# Designing an antibody Fv against a DUF1971 protein

The target is a DUF1971 domain-containing protein from Qipengyuania mesophila.

Target sequence: MNAARLETYRTIGPFDERTLPQGLLKEHRLKAGCWGRLDMIAGEVLLVWDDGNGAPVRLGEGDIAVIPPARPHHLEPQCAFSLSIAFQHQF

Starting Fv, numbered sequentially along each chain: VH: QVQLVESGGGVVQPGRSLRLSCAASGFTFRRSDMHWVRQAPGKGLEWVAVMWPNDYYTDYVDSVKGRFTISRDNSKNTLYLQMNRLRAEDTAVYYCARDPDDDLEYLFSNYDYGLDVWGQGTTVTVSS VL: DIQMTQSPSSLSASVGDRVTITCRASQGIYKELGWYQQKPGKAPKRLIYAASNLQSGVPSRFSGSGSGTEFTLTISSVQPEDFVTYYCLQYYSLPYTFGGGTKVEIK

Co-folded model of the target and the binder:
């Protein structure tokens, strides 16, 4: 299994519980060709897969998650937090 | 009214070049993913190319890689397809098409991708 | 690349009939599938997105279902204007790929 070589083309954030786009708290997915990288700065969120596959991913300070294209998911904040999001494509 | 209008088609000999244009109106063109799709006479639809906003990313169907270049001019709300080294099998009606607006706020709250608005097409004929 | 196998390639129906068109993807695509209608000499028009969501302005006789690899477009009661060609499109991954089309003909 080869890890995809990904290049960041856009970064948004950092976000906290007041500034996080509300759509991230509801089921959504990334477009074809787009990966998301979630960098936890402080606090804790759950990354929940909405396709019925896999357990929620607990993300705390310093944790990183990579979200593949099209996979339905959402975030569930567990406490006060800060995180950044990078959008990536294969090169 | 969201509208896409293609132009620049014509009859050309193999090996020659054409540049297609797609004039867009009625939406925020600079924030939209834009695509080209073609349809050979009597055949089905074939996706050709995509361009994301701000030149972030482009991709092409294998049969046109290295020959076709997608580009845009946001100041003119116009998408382009530069087609070089044309072959007979490139003969088709060429459509431009929009993916829905891709403002980040809509991406996270809008579950709507896919080609929602199409132009009427411009015909390219490659023959000797 | 994801191959979309659309069936049937053509069918005959009478006004008022229920029509069913199927697309199969060569791998799982979640719900990243659209259905399009194309009248002769015209550009395609989107009917359905995300497998089952009806595009605004499209009559309610059109419906879509499915997820993963199997998808269906249903016209509950075919009308005279519906005797045209239909395509599915997967937009799960690049390159986007269309099914081969289904021509719906009047019996």
């Amino acid at each position: 299994m080869n890890a995809a070589r990904l290049e960041t083309y856009r970064t948004i954030g950092p976000f906290d519980e007041r500034t996080l786009p509300q759509g991230l708290l509801k089921e959504h997915r990334l477009k074809a060709g787009c990966w998301g990288r979630l960098d936890m700065i402080a606090g804790e969120v759950l990354l929940v897969w909405d396709d019925g596959n896999g357990a929620p991913v607990r993300l705390g300070e310093g944790d990183i998650a990579v979200i593949p294209p099209a996979r339905p998911h959402h975030l569930e904040p567990q406490c006060a937090f800060s995180l950044s999001i990078a959008f990536q494509h294969q090169f | 009214q969201v509208q896409l209008v293609e132009s620049g088609g014509g009859v050309v000999q193999p090996g020659r070049s054409l540049r297609l244009s797609c004039a867009a109106s009625g939406f925020t063109f600079r924030r939209s993913d834009m695509h080209w799709v073609r349809q050979a006479p009597g055949k089905g639809l074939e996706w050709v190319a995509v361009m994301w906003p701000n030149d972030y990313y482009t991709d092409y169907v294998d049969s046109v890689k290295g020959r076709f270049t997608i580009s845009r001019d946001n100041s003119k709300n116009t998408l382009y397809l530069q087609m070089n080294r044309l072959r007979a099998e490139d003969t088709a009606v060429y459509y431009c098409a929009r993916d829905p607006d891709d403002d980040l706020e809509y991406l996270f709250s809008n579950y709507d991708y896919g080609l929602d608005v199409w132009g009427q097409g411009t015909t390219v004929t490659v023959s000797s | 690349d994801i191959q979309m196998t659309q069936s049937p390639s053509s069918l005959s129906a009478s006004v008022g009939d229920r029509v069913t068109i199927t697309c199969r993807a060569s791998q799982g695509i979640y719900k990243e599938l659209g259905w399009y209608q194309q009248k002769p000499g015209k550009a395609p028009k989107r009917l359905i997105y995300a497998a089952s969501n009806l595009q605004s302005g499209v009559p309610s006789r059109f419906s879509g279902s499915g997820s993963g690899t199997e998808f269906t477009l249903t016209i509950s009661s075919v009308q005279p204007e519906d005797f045209v060609t239909y395509y599915c499109l997967q937009y799960y991954s690049l390159p986007y790929t269309f099914g081969g089309g289904t021509k719906v003909e009047i019996k």

All structures and shifts in binding here are predicted by a computational model, not measured.

## The heavy-chain loops and their light-chain neighbors

What happens when the starting design, the first baseline, takes heavy W52Y and light Y96F?

Predicted affinity falls, and neither change is kept. Heavy Trp52, in CDR-H2, spans target Tyr9, Lys31, Gly33, Cys34 and His89. The smaller tyrosine hydrogen-bonds to the target Ala32 backbone but retains only Gly33 and His89 of the old partners. Light Phe96 packs more closely against Ala32, apparently without making up the difference.

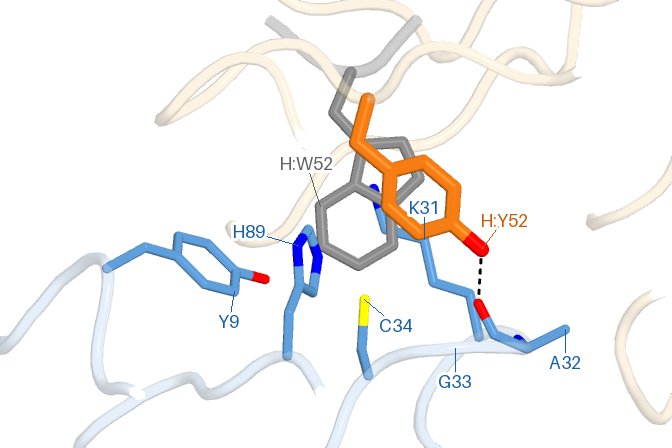
Heavy W52Y near target Tyr9, Ala32 and His89, with the old side chain gray, the new one orange and target residues blue. In every panel, a dashed line is a polar contact in that particular model; the description keeps to bonds found in a majority of the models.

How does the pair heavy Y57A and heavy F108Y fare?

It is computed to be unfavorable, so the baseline stands. Heavy Ala57 still meets target His89 and adds Phe91. In CDR-H3, Phe108 lies against target Leu24, His28 and Phe87, whereas Tyr108 only grazes Gly23. Heavy Trp52 also loses target Tyr9 and Lys31, so the cost could arise in either loop.

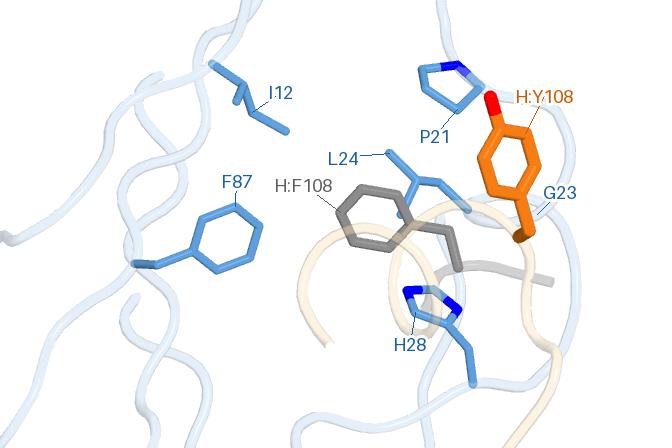
Heavy F108Y with target Gly23, Leu24, His28 and Phe87.

What do heavy L104E and heavy Y106Q, both in CDR-H3, do?

Computed binding goes up, and this variant becomes the baseline. Heavy Leu104 rests against target Arg10 and Phe87. Glutamate gives up Phe87 but forms a salt bridge with Arg10, a charge pairing that plausibly explains the gain. Heavy position 106 has no steady contact before or after, though its contribution cannot be separated.

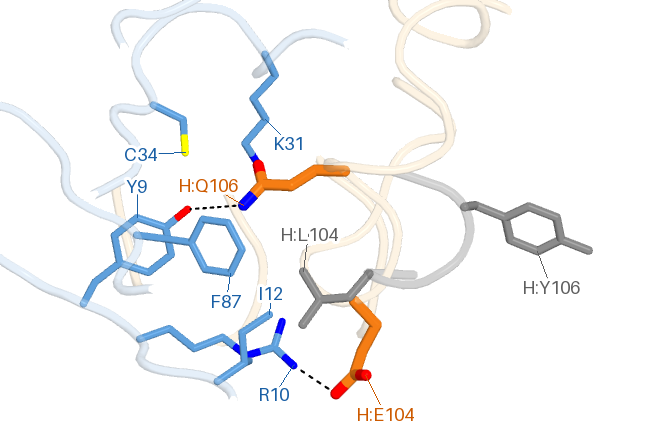
Heavy L104E and Y106Q with target Arg10, Lys31 and Phe87.

What follows from heavy P53Q and heavy N54D in CDR-H2?

Predicted affinity rises, and both changes join the baseline. The contacts explain little: neither old residue steadily touches the target, Gln53 only brushes target Arg10, and Asp54 has no steady partner. Heavy Asp33 even loses its packing against target Lys31. Altered loop flexibility or charge may be responsible.

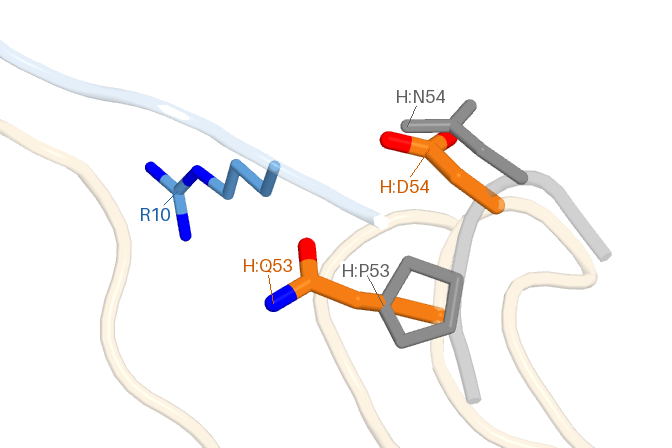
Heavy P53Q and N54D with target Arg10.

How does the design respond to two leucines, heavy Y57L and heavy F108L?

Computed binding goes down sharply, and the variant is dropped. Heavy Leu57 contacts target His89 and Phe91, while heavy Leu108 trades target Leu24, His28, Ile85 and Phe87 for Pro21. Heavy Trp52 again loses target Tyr9 and Lys31. New polar bonds from heavy Asp99 and Pro100 to that lysine evidently do not compensate.

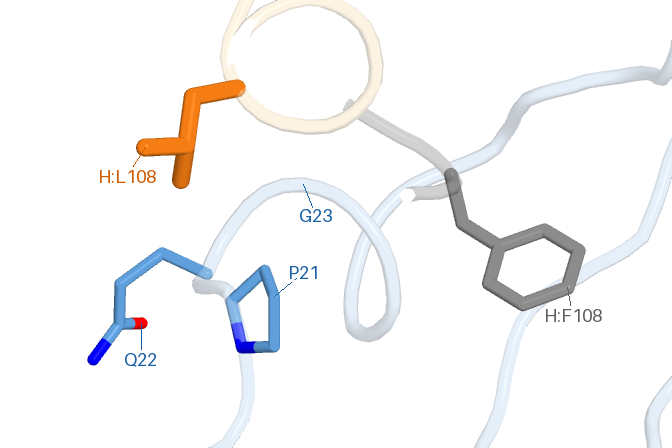
Heavy F108L near target Pro21, Gln22 and Gly23, with the old binder laid onto the new pose.

What about heavy F108T together with light L94F?

The combination is computed to be favorable and becomes the baseline. Heavy Thr108 gives up the phenylalanine's packing and merely skims target Gly23 and His28. In CDR-L3, the larger Phe94 settles against target Ala32 and Gly33, which leucine hardly reaches. Light Tyr96 also packs against Ala32, heavy Ser109 meets target Lys26, and heavy Tyr56 gains a backbone hydrogen bond to target His89.

Neither change can take sole credit, but heavy position 108 evidently need not be aromatic. That casts suspicion on the earlier replacements of heavy Tyr57.

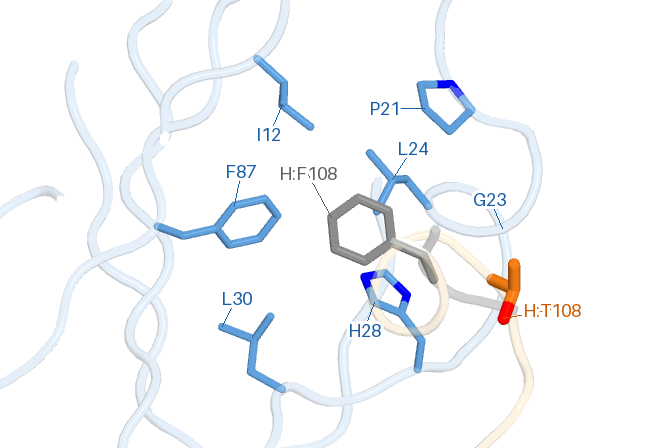
Heavy F108T with target Gly23, Leu24, His28 and Phe87.

## Around target Lys31 and His89

What is the effect of heavy W52F with heavy Q106I?

Predicted affinity falls steeply, leaving the baseline in place. Heavy Phe52 keeps only target Gly33 and His89. By now heavy Gln106 lies against target Leu30 and Lys31 and hydrogen-bonds to the Lys31 backbone. Isoleucine's side chain cannot make that bond and meets target Phe87 instead. Both changes thus take contacts away from target Lys31.

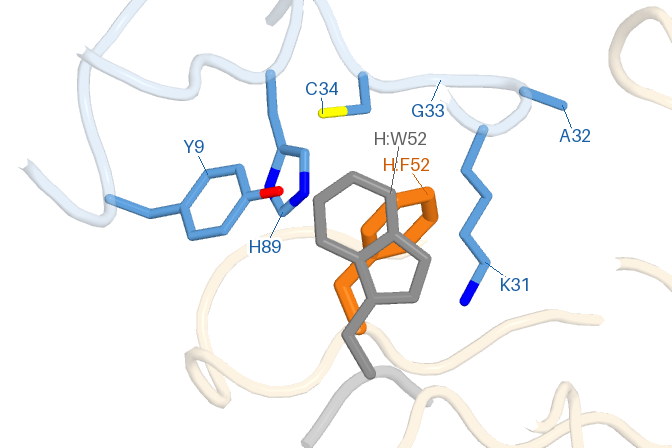
Heavy W52F with target Tyr9, Lys31, Gly33 and His89.

Suppose heavy W52Y is paired with heavy T108F?

This is computed to be strongly unfavorable and is discarded. The restored heavy Phe108 contacts target Gly23 and Leu24, but heavy Tyr52 holds only target His89 and the Ala32 backbone. The pose shifts, and heavy Tyr56 and Tyr113 lose their hydrogen bonds, suggesting a disturbance well beyond the changed sites.

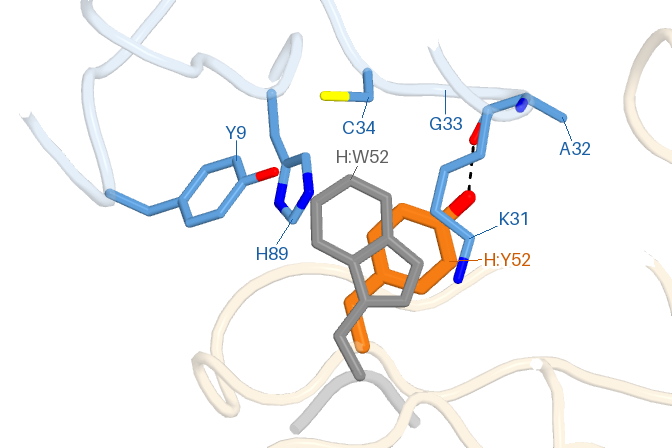
Heavy W52Y with target Lys31, Ala32 and His89.

And if heavy W52Y comes with heavy Y113A?

Computed binding goes down a long way, so the baseline holds. Heavy Tyr113 hydrogen-bonds to the target Arg29 backbone and lies along Leu30 and Lys31, while the short alanine has no steady contact. With heavy Tyr52 also missing target Lys31 and Cys34, the Fv probably loses much of its grip on this loop.

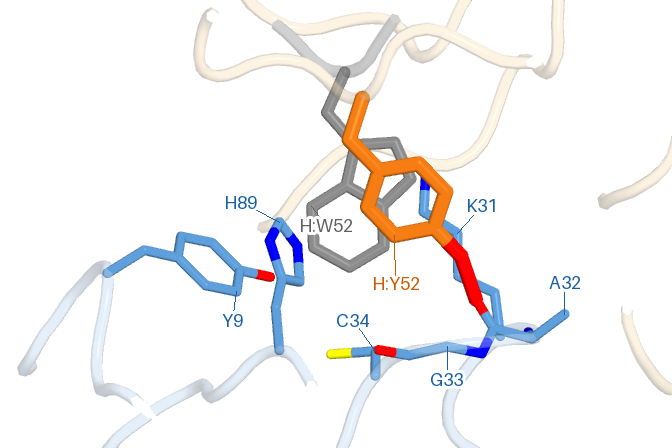
Heavy W52Y beside target Lys31, Ala32, Gly33 and Cys34.

Where do heavy Y57Q and light Y96G lead?

Predicted affinity falls markedly, and both are set aside. Heavy Gln57 replaces ring packing against target His89 with a hydrogen bond, and light Gly96 has no side chain to offer target Ala32. Heavy Trp52 loses target Tyr9, Lys31 and Cys34, so one or both tyrosines may help position it.

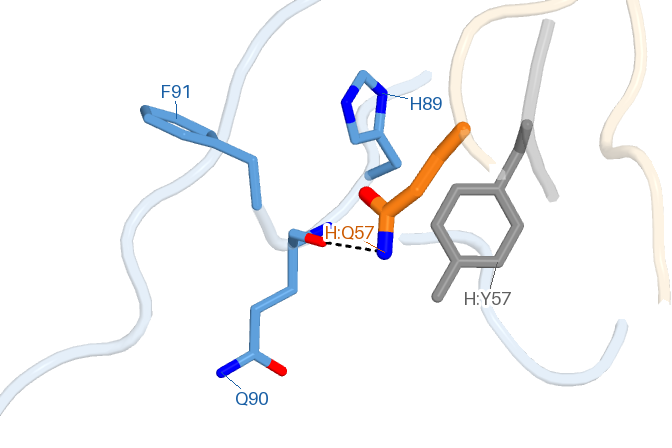
Heavy Y57Q with target His89, Gln90 and Phe91.

## Around target Asp51 and Ala70

How do light Y30L and light Y92W affect the design?

They are computed to be highly unfavorable and are not kept. In CDR-L1, Tyr30 hydrogen-bonds to target Asp51 and packs against it, Ala70, Arg71 and Pro72. Leucine, lacking both ring and hydroxyl, retains only Ala70. Despite its size, light Trp92 just brushes target Ala32, Pro69 and Ala70, where tyrosine packs against Ala70.

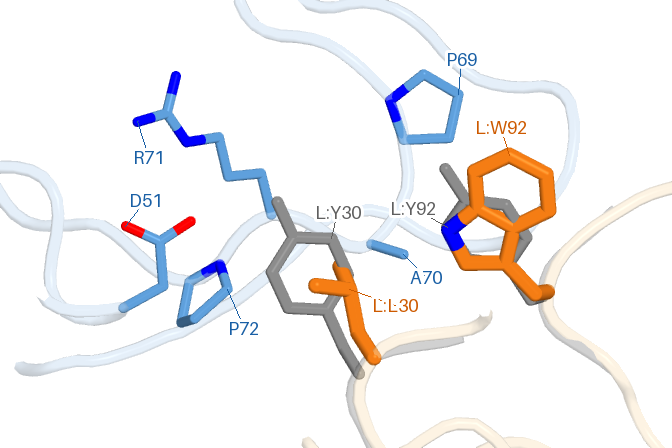
Light Y30L and Y92W with target Asp51, Ala70, Arg71 and Pro72.

What comes of heavy D103E with light Y92A?

Predicted affinity is about unchanged, and the baseline is retained. Heavy Asp103 forms a salt bridge with target Arg10 that the longer glutamate does not keep, and light Ala92 only grazes the target around Ala70. Light Tyr30 also loses its hydrogen bond to target Asp51. These contacts appear dispensable, unless something unseen offsets their loss.

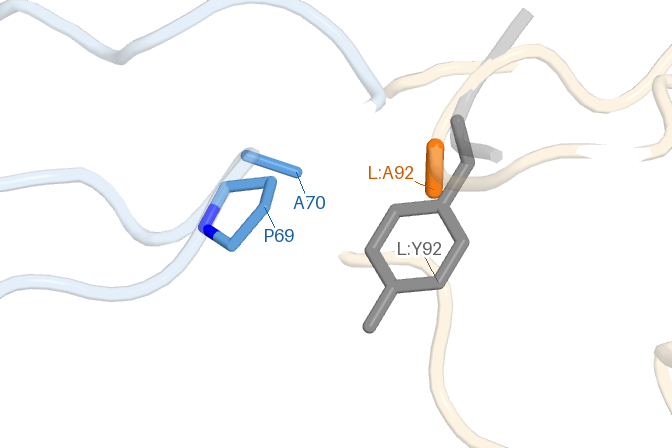
Light Y92A with target Pro69 and Ala70.

What results from heavy Y113L and light Y30D?

Computed binding goes down heavily, and the variant is rejected. Heavy Leu113 loses the tyrosine's hold on target Arg29, Leu30 and Lys31. Light Asp30 forms a salt bridge with Arg29 but keeps only Pro72 of its former target patch. Even with another bridge, from heavy Asp54 to target Arg10, charge pairing seems a poor substitute for these rings.

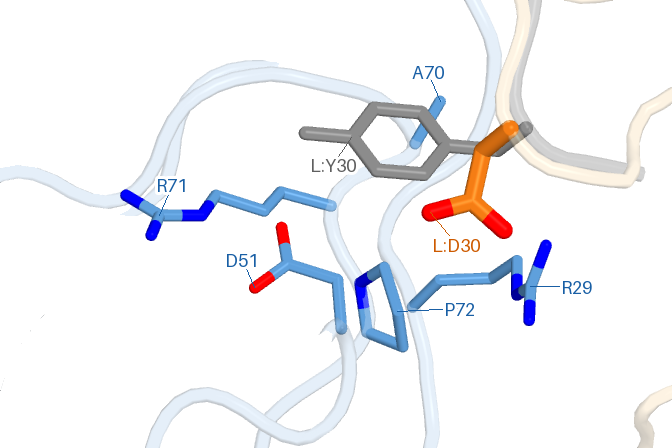
Light Y30D with target Arg29, Asp51 and Pro72.

## CDR-H2 with CDR-L1 and CDR-H1

How does a variant carrying heavy W52Y and light Y30S compare?

Its predicted affinity falls far below the baseline, which stays. Heavy Tyr52 is left with just a hydrogen bond to the target Ala32 backbone, and light Ser30 with one to target Arg29. Each site exchanges broad packing for a polar contact, the likely source of the loss.

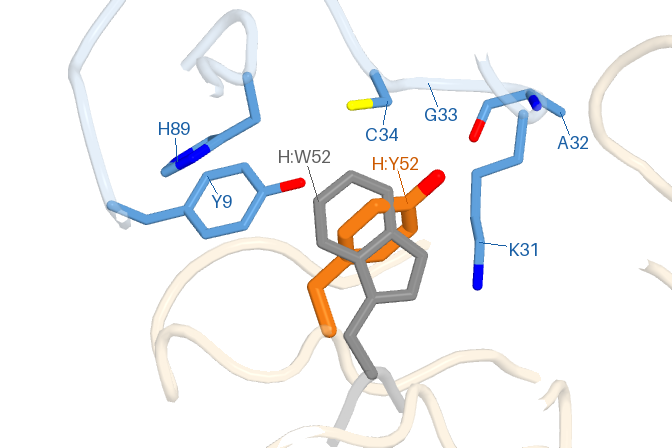
Heavy W52Y with target Tyr9, Ala32 and Cys34.

What do heavy D33E and heavy Y56W bring?

Together they are computed to be very unfavorable, and neither is carried forward. Heavy Glu33, in CDR-H1, preserves the salt bridge with target Lys31. Heavy Trp56 still contacts target Tyr9 but loses the backbone hydrogen bond to His89, and light Phe94 comes off target Gly33. These modest differences do not fully explain so large a drop.

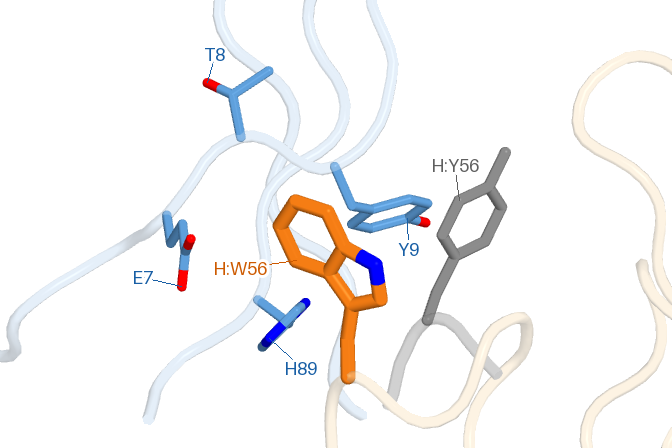
Heavy Y56W with target Glu7, Thr8, Tyr9 and His89.

What if heavy W52F accompanies light Y30S?

Computed binding goes down steeply, so the baseline remains. Heavy Phe52 covers only target Gly33 and His89, while light Ser30 leaves the target patch around Ala70 and scarcely reaches Arg29. Heavy Gln53 and Asp54 pick up target Tyr9, but apparently cannot replace the larger rings.

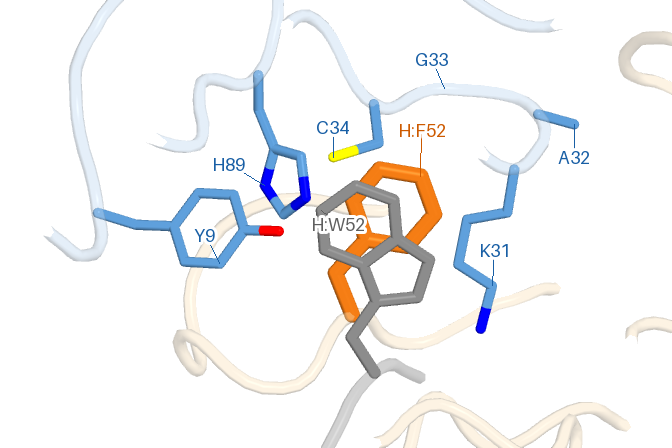
Heavy W52F beside target Tyr9, Gly33 and His89.

How do heavy Y57N and light K31E play out?

Predicted affinity falls sharply, and the pair is dropped. Light Glu31 makes a salt bridge with target Arg29, which the like-charged lysine hardly touches. However, heavy Asn57 only skims target His89 and Gln90, and heavy Trp52 loses target Tyr9, Lys31 and Cys34. Every variant replacing heavy Tyr57 loosens Trp52, suggesting that the tyrosine supports it.

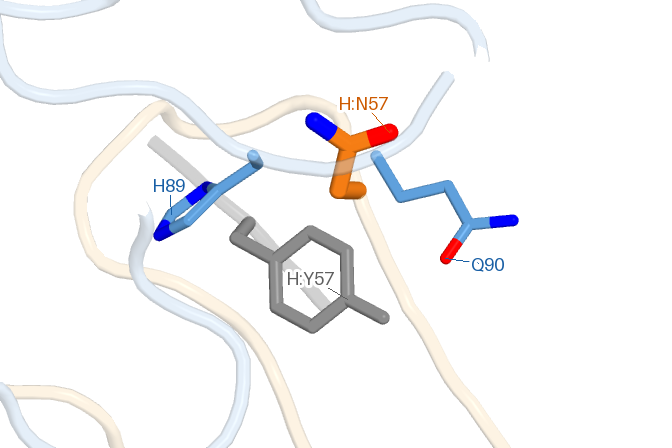
Heavy Y57N with target His89 and Gln90.

## The whole interface

The best design carries heavy P53Q, N54D, L104E, Y106Q and F108T, plus light L94F. Its predicted affinity rises far above that of the starting Fv, and its interface is modelled with confidence.

Final sequence: VH: QVQLVESGGGVVQPGRSLRLSCAASGFTFRRSDMHWVRQAPGKGLEWVAVMWQDDYYTDYVDSVKGRFTISRDNSKNTLYLQMNRLRAEDTAVYYCARDPDDDEEQLTSNYDYGLDVWGQGTTVTVSS VL: DIQMTQSPSSLSASVGDRVTITCRASQGIYKELGWYQQKPGKAPKRLIYAASNLQSGVPSRFSGSGSGTEFTLTISSVQPEDFVTYYCLQYYSFPYTFGGGTKVEIK

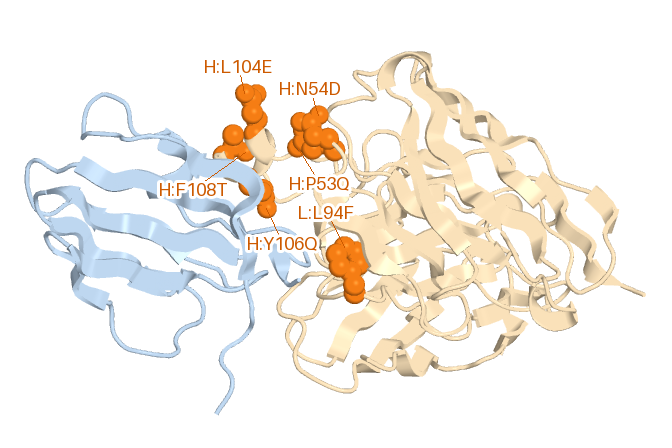
The final complex, with the target pale blue, the binder pale orange and side chains that differ from the start as orange spheres.

The predictions favor broad aromatic packing, although the paired changes leave each residue's role an inference. Heavy position 52 calls for tryptophan, spanning target Tyr9, the Lys31 loop and His89, with heavy Tyr56 and Tyr57 alongside. Tyrosine also suits heavy 113, along target Arg29 to Lys31, and light 30, where packing against target Ala70 to Pro72 seems to matter more than the hydrogen bond. Light Phe94 and Tyr96 cover the small target Ala32.

Around these rings, the favored design pairs acids with the target's basic residues: heavy Asp33 with Lys31, light Glu32 with Arg29, and an acidic CDR-H3 with Arg10, reached in the end by heavy Asp103 rather than Glu104. Heavy Gln106 adds a hydrogen bond to the target backbone. Heavy 103 and light 92 appear tolerant, and threonine suffices at heavy 108. The predictions argue against shrinking heavy Trp52, Tyr57 or Tyr113, or light Tyr30, even in exchange for a new hydrogen bond or salt bridge.